A tryptophan, neighboured on its helix by an arginine and a pair of glutamates, marks this site on the Co-chaperone DjlA N-terminal domain-containing protein from Sulfitobacter. The binder is a three-helix minibinder of 74 residues. All structures here are predicted, and every binding outcome is computed from them rather than measured.

Target sequence: MPFLIALIGIAITAYIWMNRVKRGTEIAGELMDAAGDVKNAARRFGFRRRANQHPVEGIDDPKLAIGGLAVAFLEMDDLPTTDARAQMDISMRKHLNLDADTAQEIAILGRWFVEECHGPVQAFPRLAKKLHKMDGASYFDDLMAILNDMTHTSAGGPSTRQTKALSDLARVFRLK

Starting binder: SAAALALAAEQVSYFRAVIAGELSDEEIERRRRELKARIRRLEKEADEEDFDFLFSLSVLLSEFSYYVRERRRR

A model of the two together, with the target as the first chain:
Amino acid sequence: MPFLIALIGIAITAYIWMNRVKRGTEIAGELMDAAGDVKNAARRFGFRRRANQHPVEGIDDPKLAIGGLAVAFLEMDDLPTTDARAQMDISMRKHLNLDADTAQEIAILGRWFVEECHGPVQAFPRLAKKLHKMDGASYFDDLMAILNDMTHTSAGGPSTRQTKALSDLARVFRLK
Amino acid sequence: SAAALALAAEQVSYFRAVIAGELSDEEIERRRRELKARIRRLEKEADEEDFDFLFSLSVLLSEFSYYVRERRRR
């Protein structure tokens, strides 16, 4: 079972504990035990968080950077659909050779990266530059396949923000 | 630390209140922002153990917020 999904399950359990007259120290103690599990899970996905460093700079696995880019791209859609979210998962698993649990955990961390960057528009170029710094253009075709699959589930095609993001991506990878 | 544990208890209380329907949309977003800001402040002074704990709280808050937004769309 993925550790990040297990952490969400612990949060749900905490709702139940508040109704069972559990002490706050017991709940916090269980969350502290789970904190080590989250850290270990993040390290397995090539992420090391350091104080005084922007979270994106701690990404050491290009697949995680790609997951963050896909999430940011999805959130730039004017009319996001359930189909687009499902297509993101399918395309990430196919093009990055991921099992379902790994893809879900990458999406969880990707959403967190977008929030830490204060939104998808700010997150996308930062993640793109990080990916290029780590691996150059090695994953560019896989990334473009994932993003294009997501636009094909949208009735109007890519939004203005998504179109700009694709243009910015080409510039980062020096493909003009 | 005592501050990190107090923050965790407040975050759990927040989750309960949202699930129970006790908060308006404005209160949900306001308290989310306050919790996030407190996590960031504590992270600046945290030792390694507290930093990992606060990282976990930050991820949980982010995923809870996503969960809330997705249920409203349905």

Helix 3 supplies most of the starting interface. Its F55, S58 and V59 meet that tryptophan, target W112, while its E63 pairs with target R111. Helix 2 adds salt bridges to target E115, E116 and R49. Each candidate is made from the incumbent, the best design so far, and all edits are to the binder.

Under E63P, the binder's predicted affinity moves downward. The glutamate rests against target I108 and forms a salt bridge with R111, whereas proline keeps only the I108 contact. The pose shifts, taking binder Y66 off target R111 and bringing binder R73 to target L79 and P80. Both the lost charge and proline's tendency to disrupt a helix are plausible costs.

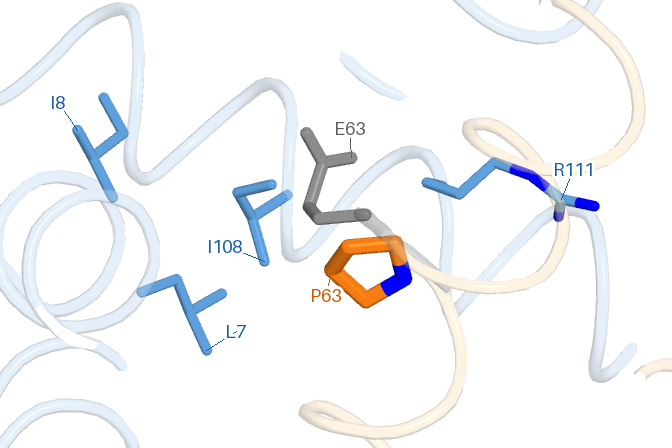
E63P beside target L7, I8, I108 and R111, with the old side chain gray, the new one orange and target residues blue. These views use one predicted model apiece and draw its polar contacts as dashes; a bond that most other predictions lack is treated as absent in the text.

As far as modelled binding goes, L60W together with Y66E is detrimental. On helix 3, position 60 trades target L7 for A34. Glutamate at 66 still lies against target R111 and gains a salt bridge to R85, but also approaches the like-charged E75. The binder repositions, and either the added bulk or the new charge could be responsible.

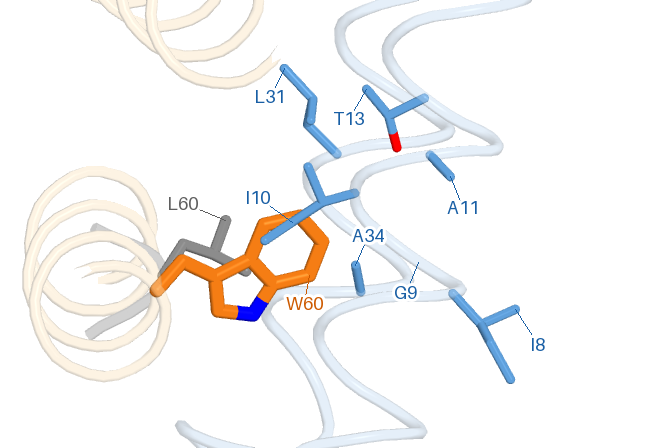
L60W among target I8, A11, L31 and A34.

The E49V candidate is predicted to bind about as tightly as the incumbent. Neither side chain at this helix 3 position keeps in contact with the target, which probably explains the indifference. The edit is not kept.

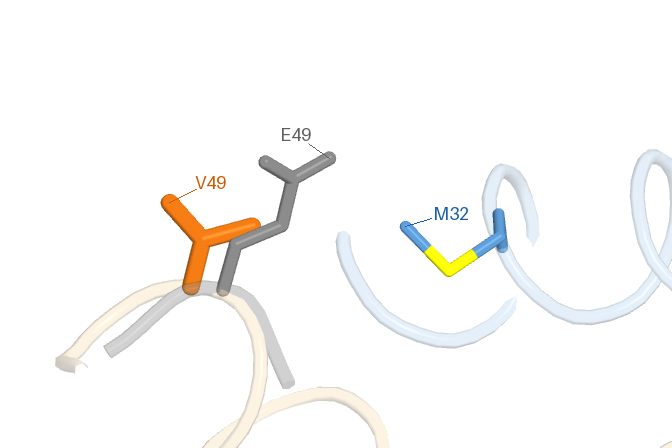
E49V shown with target M32.

The F55L edit compromises predicted affinity. Phenylalanine spans target V38, A42, F47, R49 and W112, while leucine reaches only F47 and W112. In the altered pose, binder S62 lies against target W112 and binder Y67 against target E30, without making up the difference. The broad aromatic ring seems to fill this pocket better than a smaller, branched side chain.

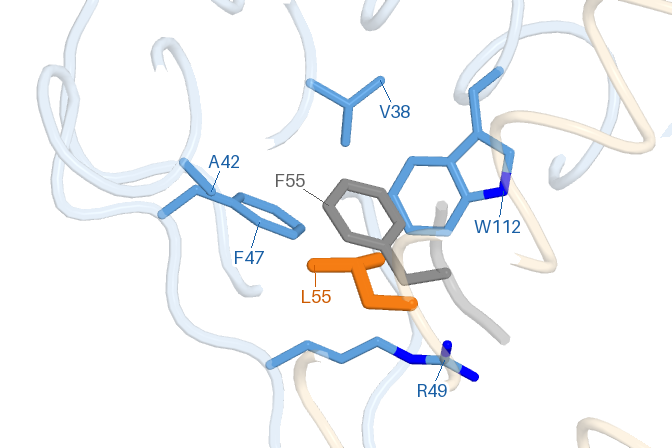
F55L among target V38, A42, F47, R49 and W112.

Under E63L, computed affinity drops sharply. Leucine cannot reproduce the salt bridge to target R111, and the binder can no longer be placed reliably, so its new contacts are unknown. Taken with E63P, this suggests that the negative charge matters, though it leaves unexplained why leucine costs more than proline.

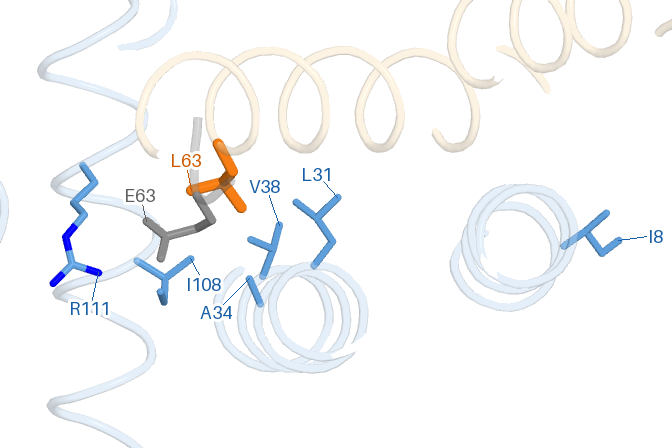
E63L shown with target I8, L31, I108 and R111.

For predicted binding, R33E is beneficial. The helix 2 arginine has no lasting target contact, and the glutamate sits near target E115, a like charge, so the local contacts do not explain the gain. The binder does settle differently: its R16 meets target W17, its I19 meets A14 and its Y67 meets A11, while its K36 loses the salt bridge to E116. The added packing may outweigh the electrostatic cost. This candidate becomes the incumbent.

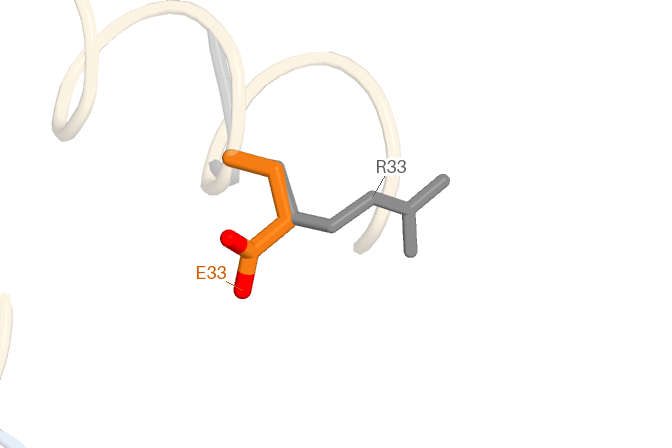
R33E, with the old binder laid onto the new pose and no target residue near enough to draw.

The candidate carrying F15M and S56Y is expected to bind less tightly than the incumbent. On helix 1, F15 grazes target L31, and methionine holds no contact. On helix 3, S56 fits against target A35 and V38 and hydrogen-bonds to the A35 backbone, while tyrosine gives up A35 and lies against L7 and V38. Binder V12 and I19 also lose their packing as the pose moves. Tyrosine may be too large for this close approach, but the edits are not tested separately.

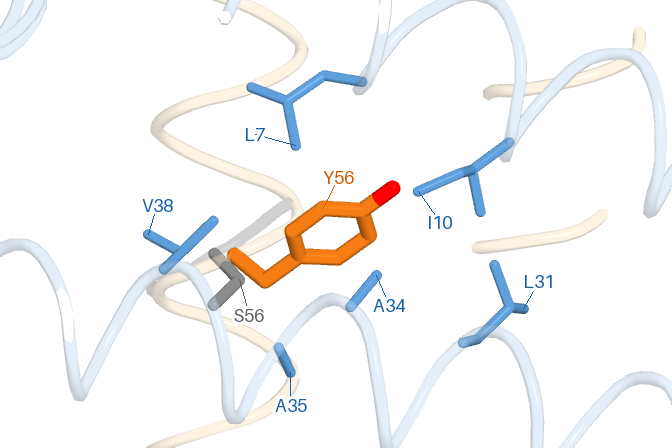
S56Y near target L7, A35 and V38, with the old binder laid onto the new pose.

Together, V12H and R73Q severely compromise modelled affinity. The helix 1 valine sits against target I27 and L31, and histidine finds no stable partner. Near the end of helix 3, glutamine removes a like-charge encounter with target R85 and only brushes it. In the shifted pose, binder R16, I19 and L57 leave target W17, A14 and L31, respectively. A larger, polar ring plausibly suits the nonpolar patch poorly, although R73Q may share the blame.

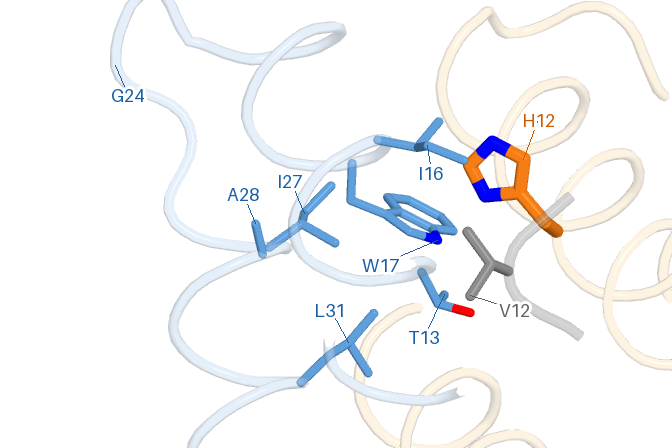
V12H beside target W17, G24, I27, A28 and L31.

Under L5I with R73W, predicted affinity falls. Position 5, on helix 1, has no persistent contact in the incumbent or the candidate. Tryptophan at 73 ends the repulsion with target R85 but gains nothing in its place. The binder moves, and its V12 and I19 lose their packing, which may account for the decline without showing which edit causes it.

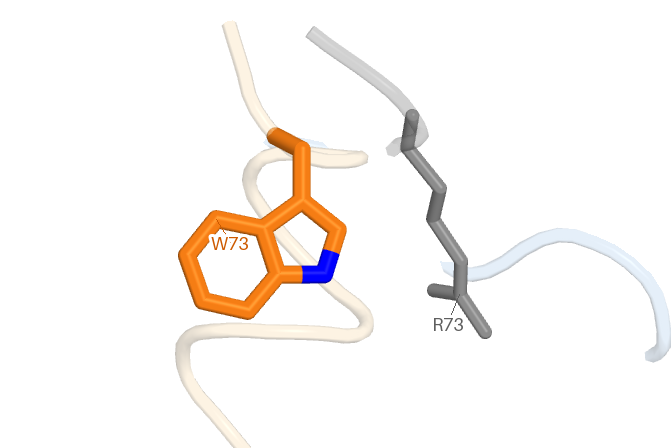
R73W, with the old binder superposed on the new pose and no target residue within drawing range.

As far as computed binding goes, A20R is detrimental. The helix 1 alanine rests on target W17, whereas arginine only skims target N19. The pose changes, adding contacts from binder L60 to target I8 and from binder R73 to the target P80 backbone. However, binder R16, I19 and V59 come away from target W17, A14 and L109, and that packing appears to be worth more.

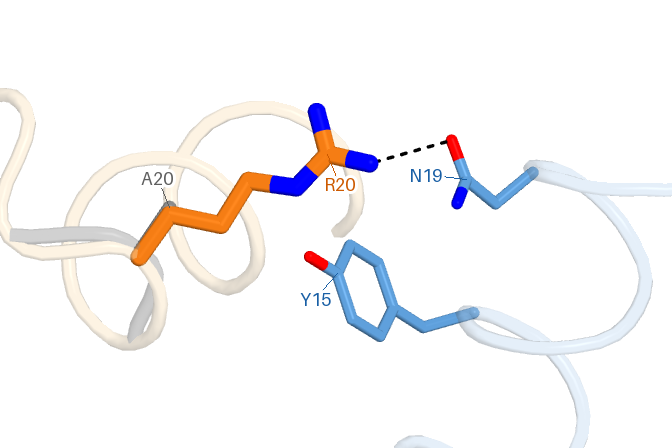
A20R near target Y15 and N19, with the old binder laid onto the new pose.

The R16F candidate is predicted to bind less tightly than the incumbent. Arginine lies against target W17, while phenylalanine makes only glancing contact with target G24. As the binder shifts, its Y67 reaches target I27, but its V12 and I19 disengage. Extra hydrophobicity seems to be of little use when helix 1 loses its seating.

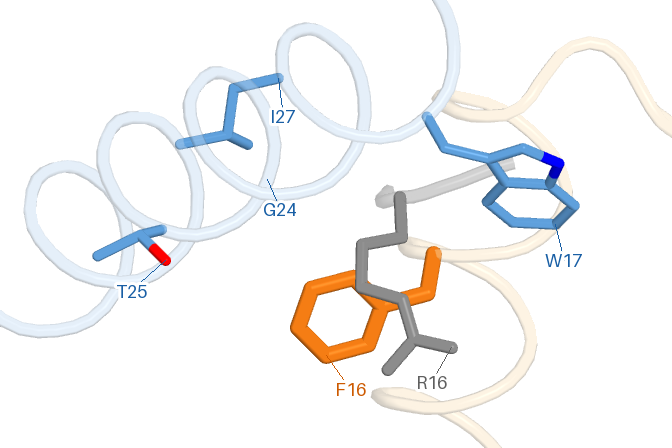
R16F beside target W17, G24, T25 and I27.

The V12A edit boosts predicted affinity. Alanine keeps valine's contact with target I27 and drops the one with L31. Binder R16 and K36 also stop packing against target W17 and E115, so the contacts offer no clear explanation. A small side chain may simply fit more easily against the target helix, which would agree with the result for the pair containing V12H. V12A joins R33E in the incumbent.

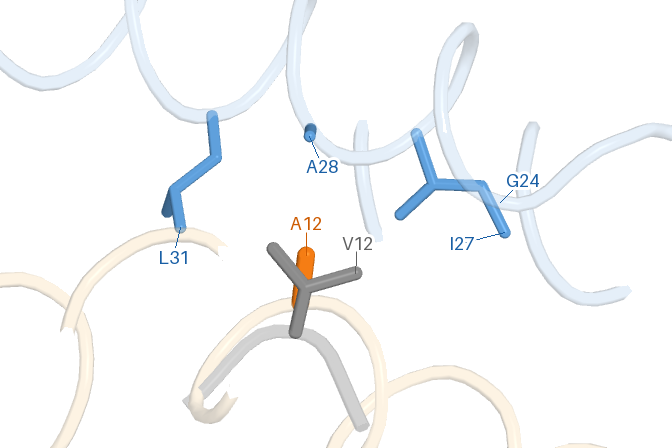
V12A beside target G24, I27, A28 and L31.

Under A20R, now made on this incumbent, modelled affinity stays about level. Here alanine scarcely reaches target M18, and arginine settles against target V21. The pose adjusts, bringing binder F15 to target W17 and binder Y67 to target A14. The edit may cost less than before because A20 no longer has a W17 contact to lose. It is not carried forward.

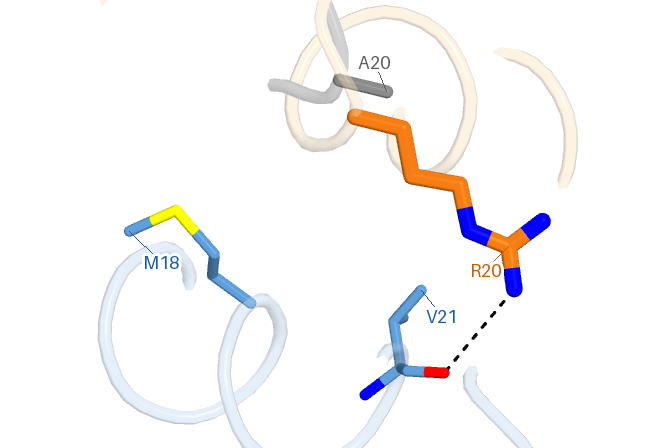
A20R beside target M18 and V21.

For predicted binding, Y66E alone is strongly detrimental. Glutamate retains tyrosine's contact with target R111 and adds a salt bridge to R85, while binder F15 and R16 gain target I10 and W17. These gains do not explain the result. The aromatic face may cover R111 better, and a carboxylate is costly to strip of water. Either reading also fits the earlier pairing with L60W.

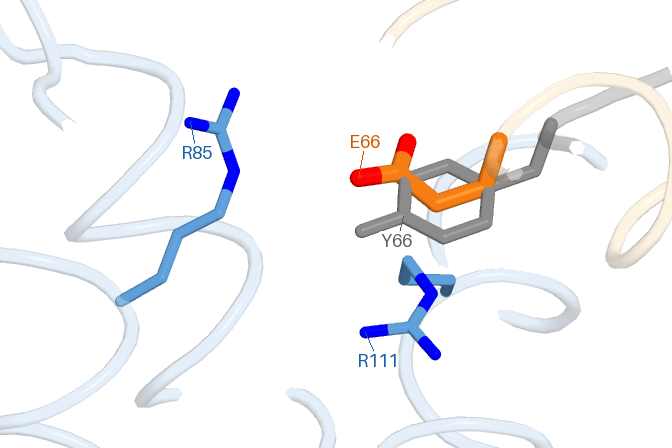
Y66E beside target R85 and R111.

The candidate with Q11I and Y67Q is predicted to bind more tightly than the incumbent. On helix 1, isoleucine keeps glutamine's contact with target L31 and offers it a fully nonpolar partner. On helix 3, Y67 has no consistent contact in the incumbent, while glutamine lies against target I8. Either change could supply the gain, and both are kept.

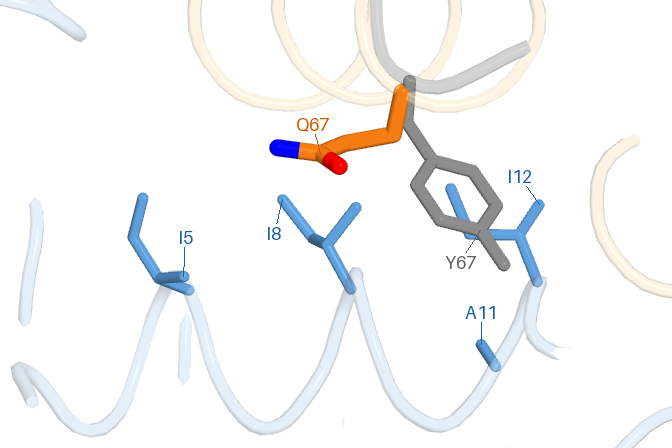
Y67Q among target I5, I8, A11 and I12.

The best design overall carries Q11I, V12A, R33E and Y67Q. Its predicted binding is far better than that of the start, and its interface is modelled with confidence.

Final binder: SAAALALAAEIASYFRAVIAGELSDEEIERRREELKARIRRLEKEADEEDFDFLFSLSVLLSEFSYQVRERRRR

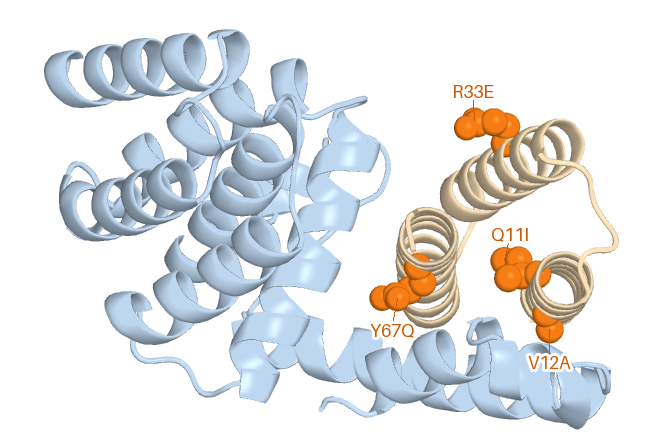
The whole final complex, with the target pale blue, the binder pale orange and side chains that differ from the start as orange spheres.

The predictions favor a binder whose helix 3 lays a nonpolar face across target L31, A35, V38 and W112. That face has an aromatic ring at 55 and aliphatic residues at 57, 59 and 60, with a small serine at 56 bonding to the target backbone, though positions 56 and 60 are tested only in pairs and 57 and 59 not at all. Target R111 is best served by glutamate at binder 63 and tyrosine at 66. Binder R32, K36 and S62 supply polar partners for target E115, also untested. On helix 1, the predictions prefer alanine at 12 against target I27, and isoleucine at 11 when combined with glutamine at 67 on helix 3. Glutamate at 33 helps, apparently indirectly.

They disfavor shrinking F55, removing the charge at 63, placing an acid at 66 or putting phenylalanine at 16, and probably added bulk at 12, 56 or 60. A new salt bridge or a relieved repulsion is not enough by itself to improve predicted binding at this site.